The target is the RQC P-site tRNA stabilizing factor from the Terrabacteria group.

Target sequence: MRLDKWLKVSRLIKRRTVANEACDNARVTANGRPVKASYDVKAGDVLELRFGERTVKVEVLSVAEHVGKAGAPALYKELL

Starting nanobody, numbered sequentially along the chain: QVKLEESGGGSVQAGGSLRLSCAASGHSISSAVVGWFRQVPGKEREGVARIADGGSDTWYADSVRDRFTISQDNAKNTVYLQMNSLKLEDTAIYYCTLGPEDRPFSFPEVYVWGQGTQVTVSS

The two are predicted to dock like this:
Amino acid sequence: MRLDKWLKVSRLIKRRTVANEACDNARVTANGRPVKASYDVKAGDVLELRFGERTVKVEVLSVAEHVGKAGAPALYKELL
Amino acid sequence: QVKLEESGGGSVQAGGSLRLSCAASGHSISSAVVGWFRQVPGKEREGVARIADGGSDTWYADSVRDRFTISQDNAKNTVYLQMNSLKLEDTAIYYCTLGPEDRPFSFPEVYVWGQGTQVTVSS
């Protein structure tokens, strides 16, 4: 699944266009490397999302296409 | 300040039932994702069940599907976890959690956690 789509489906970023721009501005890393919006996300990937001074780190647990609000948090585990 | 108070934990024999409650203050549960995680000492915490969209959207872990039911009372701002057909493997500390339905672009919010309630299932 494309990274920008996965960020929207997981609800870590509300809008796909915002997720795409974050990737294009090198605000997202996968396994320590900056990645494009087209990066193929896999279970086990460790993503870091940078928003100004704050960074959020998650492990990808699943790449499902159709999840509700209650199910979206099951797609990842937030890391400290 | 958002606070979560869990209750309803305790000891029960295998095959028995318990009902957990999570009373929230400082935020409406009807505009949040509220749920339960559990943790066995020495293991990673795992998601158990979640409820969203004012009660109309639910999720269950495969290990508890068809045995556990999550529900809410919006008037009491409280979420319940009905746990039926309990197994030894369900023994854990159960944590209520509350988080946003979507993260905003300026992305600071994380889940709020309760203090936890012990559930012990014995044979």

Every structure and binding outcome here is a computed prediction, with no experiment behind it.

## Mutant 1: S106T and E109S

Q: Claim: with S106T and E109S, the nanobody binds better. Agree or disagree?

A: Agree, as predicted. Neither CDR3 position had a steady contact before. Ser109 now hydrogen-bonds to target Glu78, which the old glutamate may have repelled, while Thr106 only grazes the target. Binder Asp102 loses its salt bridge to target Arg11. The changes share the credit, and both are carried into the new parent.

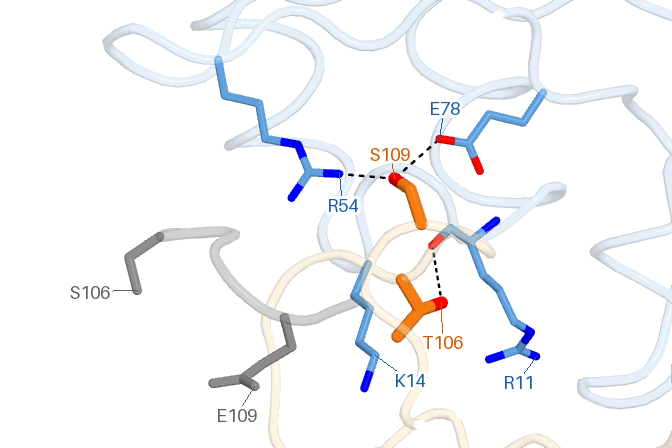
S106T and E109S near target Arg11, Lys14, Arg54 and Glu78, with old side chains gray, new ones orange and target residues blue. Only one of the repeated predictions is pictured each time, with dashes for its possible hydrogen bonds; the text follows the consensus of the predictions, so the two can differ.

## Mutant 2: R50Y

Q: Tighter or looser binding after R50Y?

A: Looser, by prediction, so the parent stays. In CDR2, Arg50 hydrogen-bonds to the backbone of target Ala70 and rests against Ala70 and Pro73. Tyrosine yields no reliable pose, perhaps because a rigid ring cannot copy arginine's flexible reach.

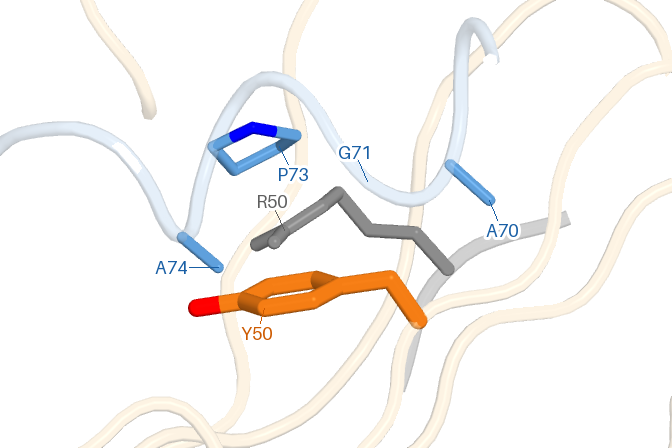
R50Y beside target Ala70, Gly71, Pro73 and Ala74.

## Mutant 3: D102Y

Q: Rate D102Y: helps, hurts, or neutral?

A: It hurts predicted binding and is dropped. Asp102 in CDR3 only brushes target Lys14, whereas tyrosine lies against Arg11 and Lys14 and hydrogen-bonds to Arg11. However, binder Phe107 loses its packing with target Leu12, Phe51 and Val56. That hydrophobic loss may outweigh the gains.

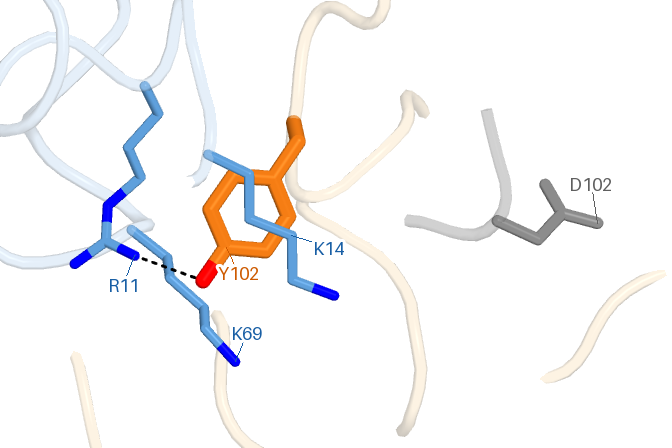
D102Y with target Arg11, Lys14 and Lys69.

## Mutant 4: A52L and E101R

Q: What do A52L and E101R do to binding?

A: They greatly weaken it in the model, and both are discarded. Ala52 in CDR2 touches target Ala70, and Glu101 in CDR3 forms a salt bridge with target Lys69. The mutant has no dependable pose. Arginine could repel the lysine and leucine could crowd the site, but the effects cannot be separated.

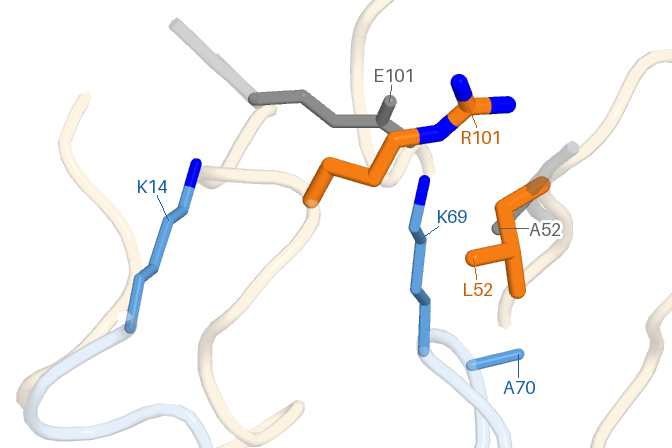
A52L and E101R near target Lys14, Lys69 and Ala70.

## Mutant 5: S109I

Q: Tell me plainly whether S109I helps or harms binding.

A: It harms predicted binding, so serine stays. Ser109 hydrogen-bonds to target Glu78 through both backbone and side chain. Isoleucine, bulkier and without a hydroxyl, makes neither bond and only skims target Leu12, Tyr76 and Glu78. The pose shifts, and binder Pro108 leaves target Tyr76.

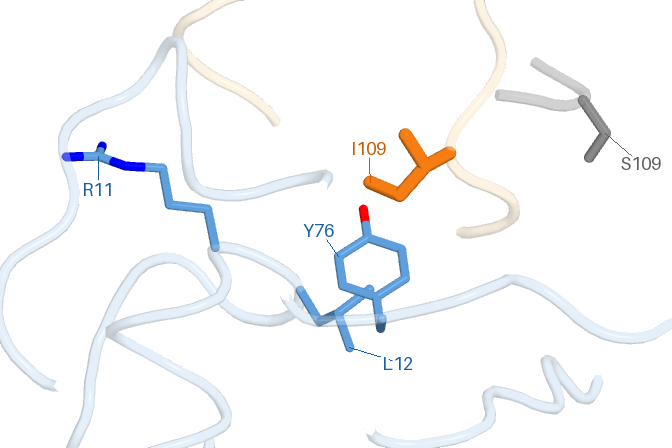
S109I near target Arg11, Leu12 and Tyr76.

## Mutant 6: R50S

Q: Does R50S compromise recognition of the target?

A: Yes, severely, according to the prediction, and Arg50 is retained. No trustworthy pose emerges. Serine can donate a hydrogen bond, but is probably too short to reach the backbone of target Ala70 or cover Pro73 as arginine does.

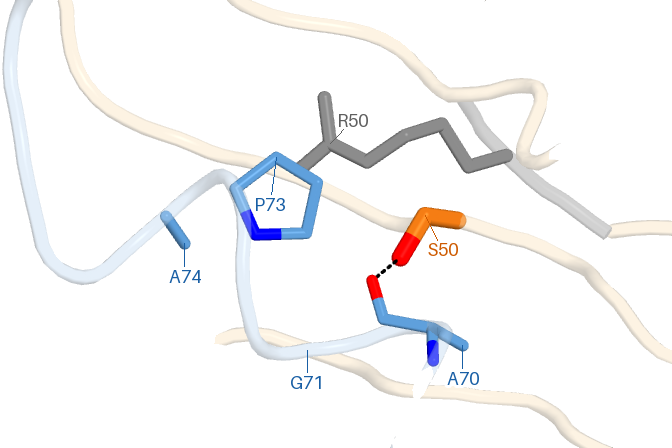
R50S beside target Ala70, Gly71, Pro73 and Ala74.

## Mutant 7: V33E

Q: Claim: V33E makes a better binder than the parent. Agree or disagree?

A: Disagree; it is predicted to bind far worse and is rejected. Val33 in CDR1 sits against target Lys69, and glutamate leaves the pose uncertain. An acid beside a lysine sounds attractive, but binder Asp53 and Glu101 already pair with it. Another negative charge may crowd them while removing a nonpolar contact.

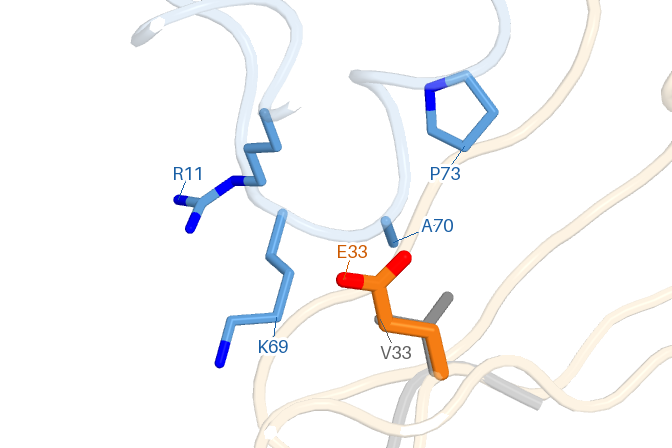
V33E with target Arg11, Lys69, Ala70 and Pro73.

## Mutant 8: S109D

Q: Tighter or looser after S109D?

A: Looser in the model, so the parent stands. Serine's hydrogen bonds to target Glu78 vanish, and aspartate finds no lasting contact. Like the original glutamate, it is probably repelled by Glu78. Binder Phe107 also trades target Phe51 for Tyr76.

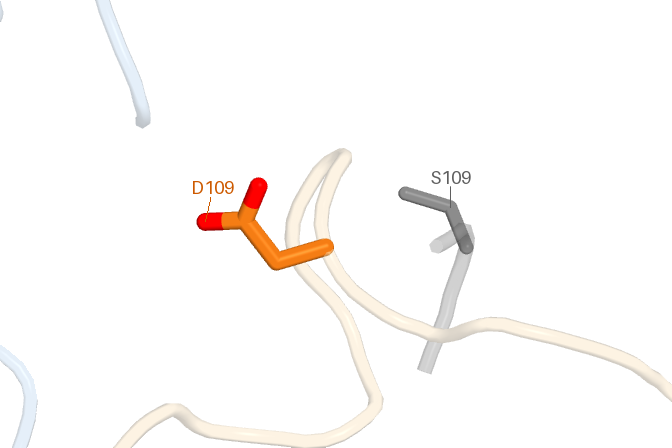
S109D, with no target residue near enough to be drawn.

## Mutant 9: D57Q

Q: How does D57Q rate: helpful, harmful or neutral?

A: Harmful to predicted binding, and it is not kept. Asp57 in CDR2 nestles against target Gly68 and hydrogen-bonds to the backbone of Lys69 and Ala70. Glutamine gives no convincing pose. A short carboxylate likely suits these backbone NH groups better than a longer, neutral amide.

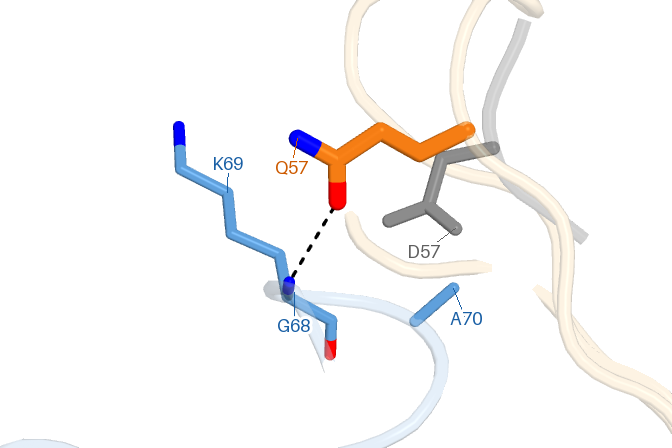
D57Q beside target Gly68, Lys69 and Ala70.

## Mutant 10: R50M

Q: What does R50M do to binding?

A: It weakens predicted binding, so arginine remains. Methionine is long and flexible, but cannot donate Arg50's hydrogen bond to target Ala70, and no settled pose results. Taken with tyrosine and serine, this suggests the position needs reach and a polar tip together.

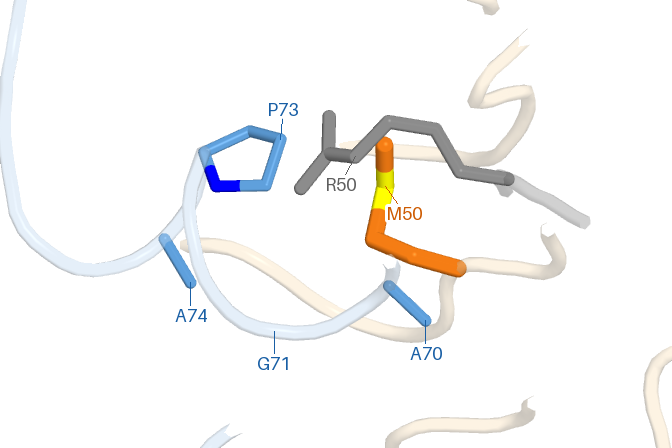
R50M beside target Ala70, Gly71, Pro73 and Ala74.

## Mutant 11: E101D

Q: Plainly, does E101D help or harm?

A: It helps predicted binding, and this mutant becomes the parent. Aspartate preserves glutamate's salt bridge and packing with target Lys69, and its backbone hydrogen bond to Lys14. Elsewhere, binder Val110 meets target Arg54 while binder Ala52 leaves target Ala70. These contacts do not clearly explain the gain.

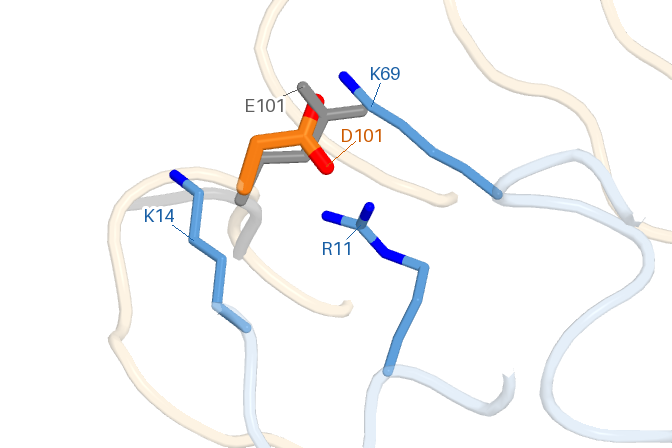
E101D with target Arg11, Lys14 and Lys69.

## Mutant 12: V33I and S109G

Q: Do V33I and S109G compromise recognition?

A: Yes, predicted recognition suffers, and neither is kept. Ile33 touches target Lys69 as valine did. Gly109 retains the backbone hydrogen bond to target Glu78 but loses the side-chain one, and binder Phe107 slips off target Leu12 and Arg54. The missing hydroxyl is a plausible cause, though isoleucine may contribute.

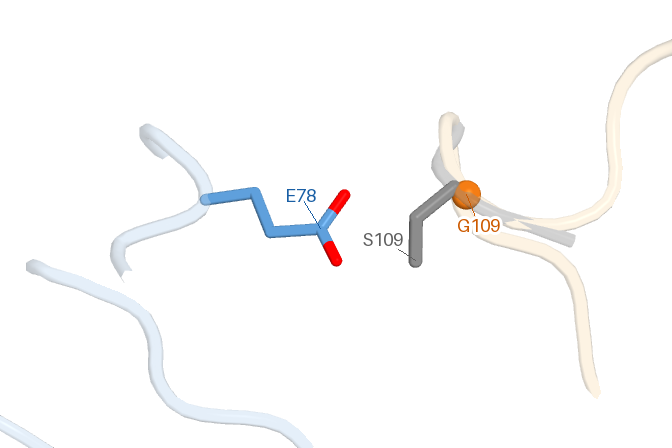
S109G beside target Glu78.

## Mutant 13: F107Y

Q: Claim: F107Y improves on the parent. Agree or disagree?

A: Agree; predicted binding is better, and Tyr107 is carried forward. This CDR3 ring still lies against target Leu12, Phe51 and Val56, and exchanges contact with Arg54 for Glu78. The hydroxyl may suit the polar edge of this hydrophobic patch, although no new hydrogen bond is evident.

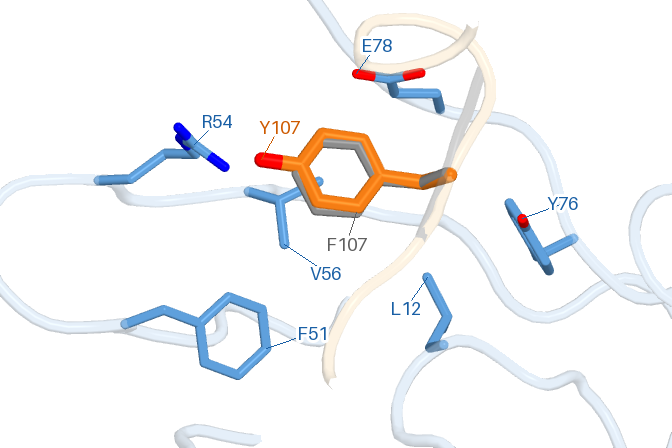
F107Y among target Leu12, Phe51, Arg54, Val56, Tyr76 and Glu78.

## Mutant 14: Y111L

Q: Is binding tighter or looser after Y111L?

A: Looser, the model predicts, so Tyr111 stays. This CDR3 tyrosine only lightly touches target Pro73 and Tyr76, and leucine makes no stable contact. Binder Pro108 also loses target Tyr76, and framework Arg45 loses its salt bridge to target Glu78. The ring may matter by positioning its neighbours.

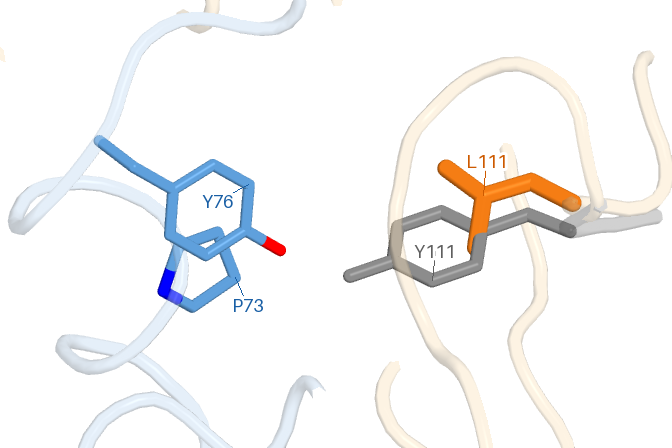
Y111L near target Pro73 and Tyr76.

## Mutant 15: Y107K

Q: Rate Y107K: helps, hurts, or neutral?

A: It hurts badly in the prediction and is set aside. Tyr107 covers target Leu12, Phe51 and Val56 and touches Glu78, while lysine produces no credible pose. Any attraction to Glu78 probably cannot repay losing the ring and placing a charge on a hydrophobic patch.

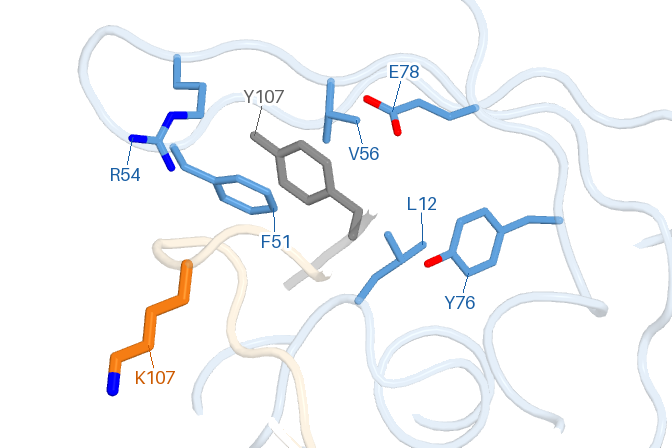
Y107K among target Leu12, Phe51, Arg54, Val56, Tyr76 and Glu78.

## Mutant 16: P104E

Q: What does P104E do to binding?

A: It strengthens predicted binding and joins the parent. Pro104 in CDR3 offered only a backbone hydrogen bond with target Lys14. Glutamate keeps that, packs against target Arg15 and Val18, and forms both a salt bridge with Arg15 and a hydrogen bond to its backbone. The acid appears well matched to this basic loop.

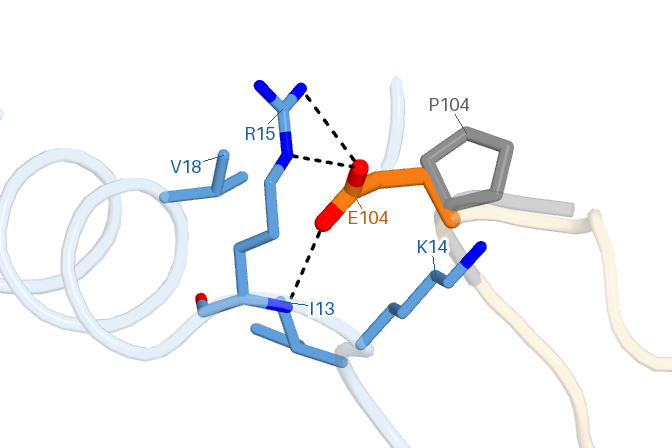
P104E with target Ile13, Lys14, Arg15 and Val18.

## Mutant 17: V33Y and D101N

Q: Tell me whether V33Y with D101N helps or harms.

A: The pair does great harm to predicted binding and is dropped. Val33 and Asp101 both contacted target Lys69. Tyr33 merely grazes target Pro73, and neutral Asn101 loses the salt bridge, making only a backbone hydrogen bond to target Lys14. The loosened hold on Lys69 is the likely cause, with either change possibly responsible.

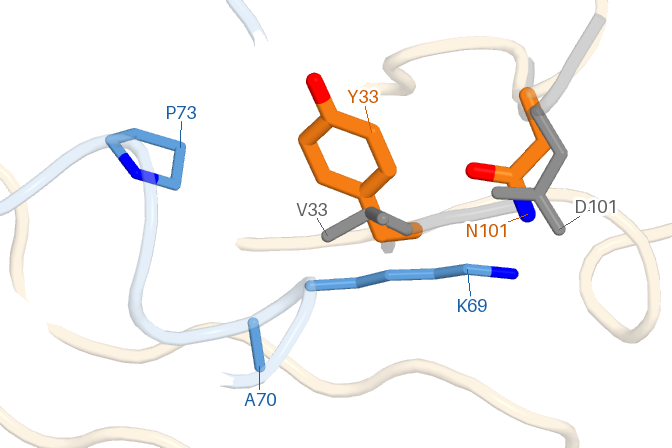
V33Y and D101N near target Lys69, Ala70 and Pro73.

## Mutant 18: D101E and F105L

Q: Is recognition compromised by D101E and F105L?

A: Yes, heavily, as modelled, so the parent is unchanged. Glu101 keeps the salt bridge to target Lys69. Phe105 in CDR3 lay against target Ile13, Val18 and Phe51, but leucine moves to Leu12, Leu49 and Val56. The pose shifts, and binder Glu104 loses its backbone bond with target Lys14. The ring may anchor the loop, though glutamate at 101 already trailed aspartate.

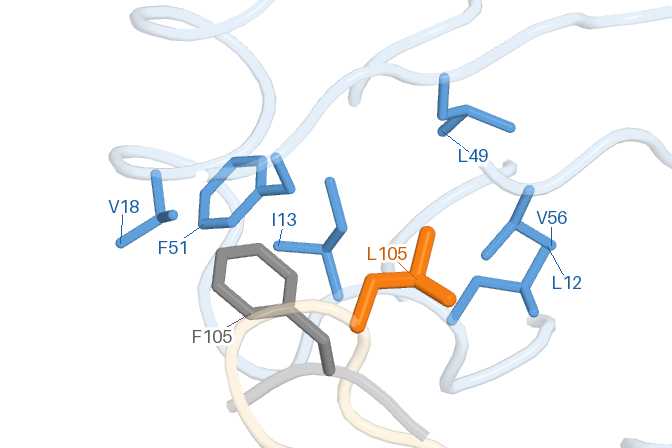
F105L among target Leu12, Ile13, Val18, Leu49, Phe51 and Val56.

## Mutant 19: D57Q and F105L

Q: Claim: D57Q with F105L outperforms the parent. Agree or disagree?

A: Disagree; predicted binding is far worse, and neither change survives. They replace Asp57, which bonds to the backbone of target Lys69 and Ala70, and Phe105, which covers target Ile13, Val18 and Phe51. No well-defined pose remains. D57Q alone hurt an earlier parent; F105L may add to the damage but is never tested alone.

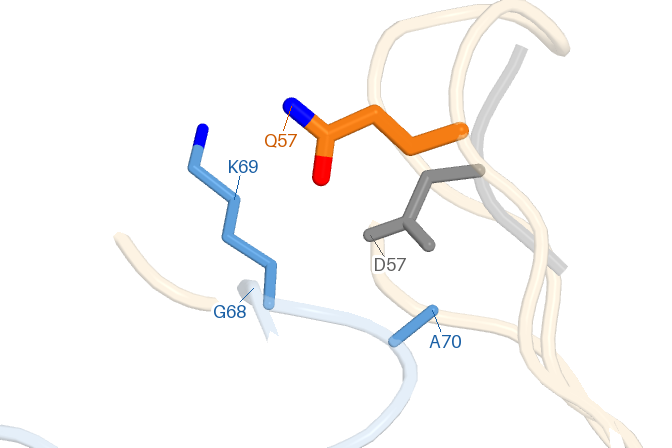
D57Q beside target Gly68, Lys69 and Ala70.

## The overall best design

Mutant 16 is the best, carrying E101D, P104E, S106T, F107Y and E109S. It is predicted to bind far better than the starting nanobody, with a confidently modelled interface.

Final sequence: QVKLEESGGGSVQAGGSLRLSCAASGHSISSAVVGWFRQVPGKEREGVARIADGGSDTWYADSVRDRFTISQDNAKNTVYLQMNSLKLEDTAIYYCTLGPDDREFTYPSVYVWGQGTQVTVSS

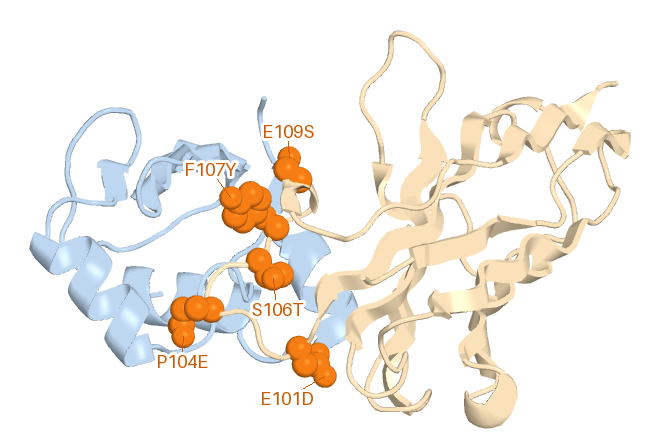
The whole final complex, with the target pale blue, the binder pale orange and side chains that differ from the start as orange spheres.

## What this target wants

Around target Lys69, the predictions favor acids at binder positions 53 and 101, with aspartate preferred at 101, and a small nonpolar residue such as Val33. The adjoining target stretch from Gly68 to Ala74 is held by Asp57 and Arg50, which bond to its backbone, and by the packing of Trp59.

On the hydrophobic patch of target Leu12, Ile13, Val18, Phe51 and Val56, they favor aromatic rings: Phe105 and Tyr107. At its edges, they favor binder Glu104 facing target Arg15, and the small, neutral hydroxyl of Ser109 facing target Glu78. Framework Glu44 and Arg45 add salt bridges to target Lys77 and Glu78.

The predictions argue against replacing binder Arg50, Asp57 or Tyr111, and against an acid at 33, lysine at 107, or an acid or bulky hydrophobe at 109. Removing the negative charge at 101 or the ring at 105 also looks unfavorable, though only from paired changes. New contacts, like those of Tyr102, appear not to pay when they cost the hydrophobic packing.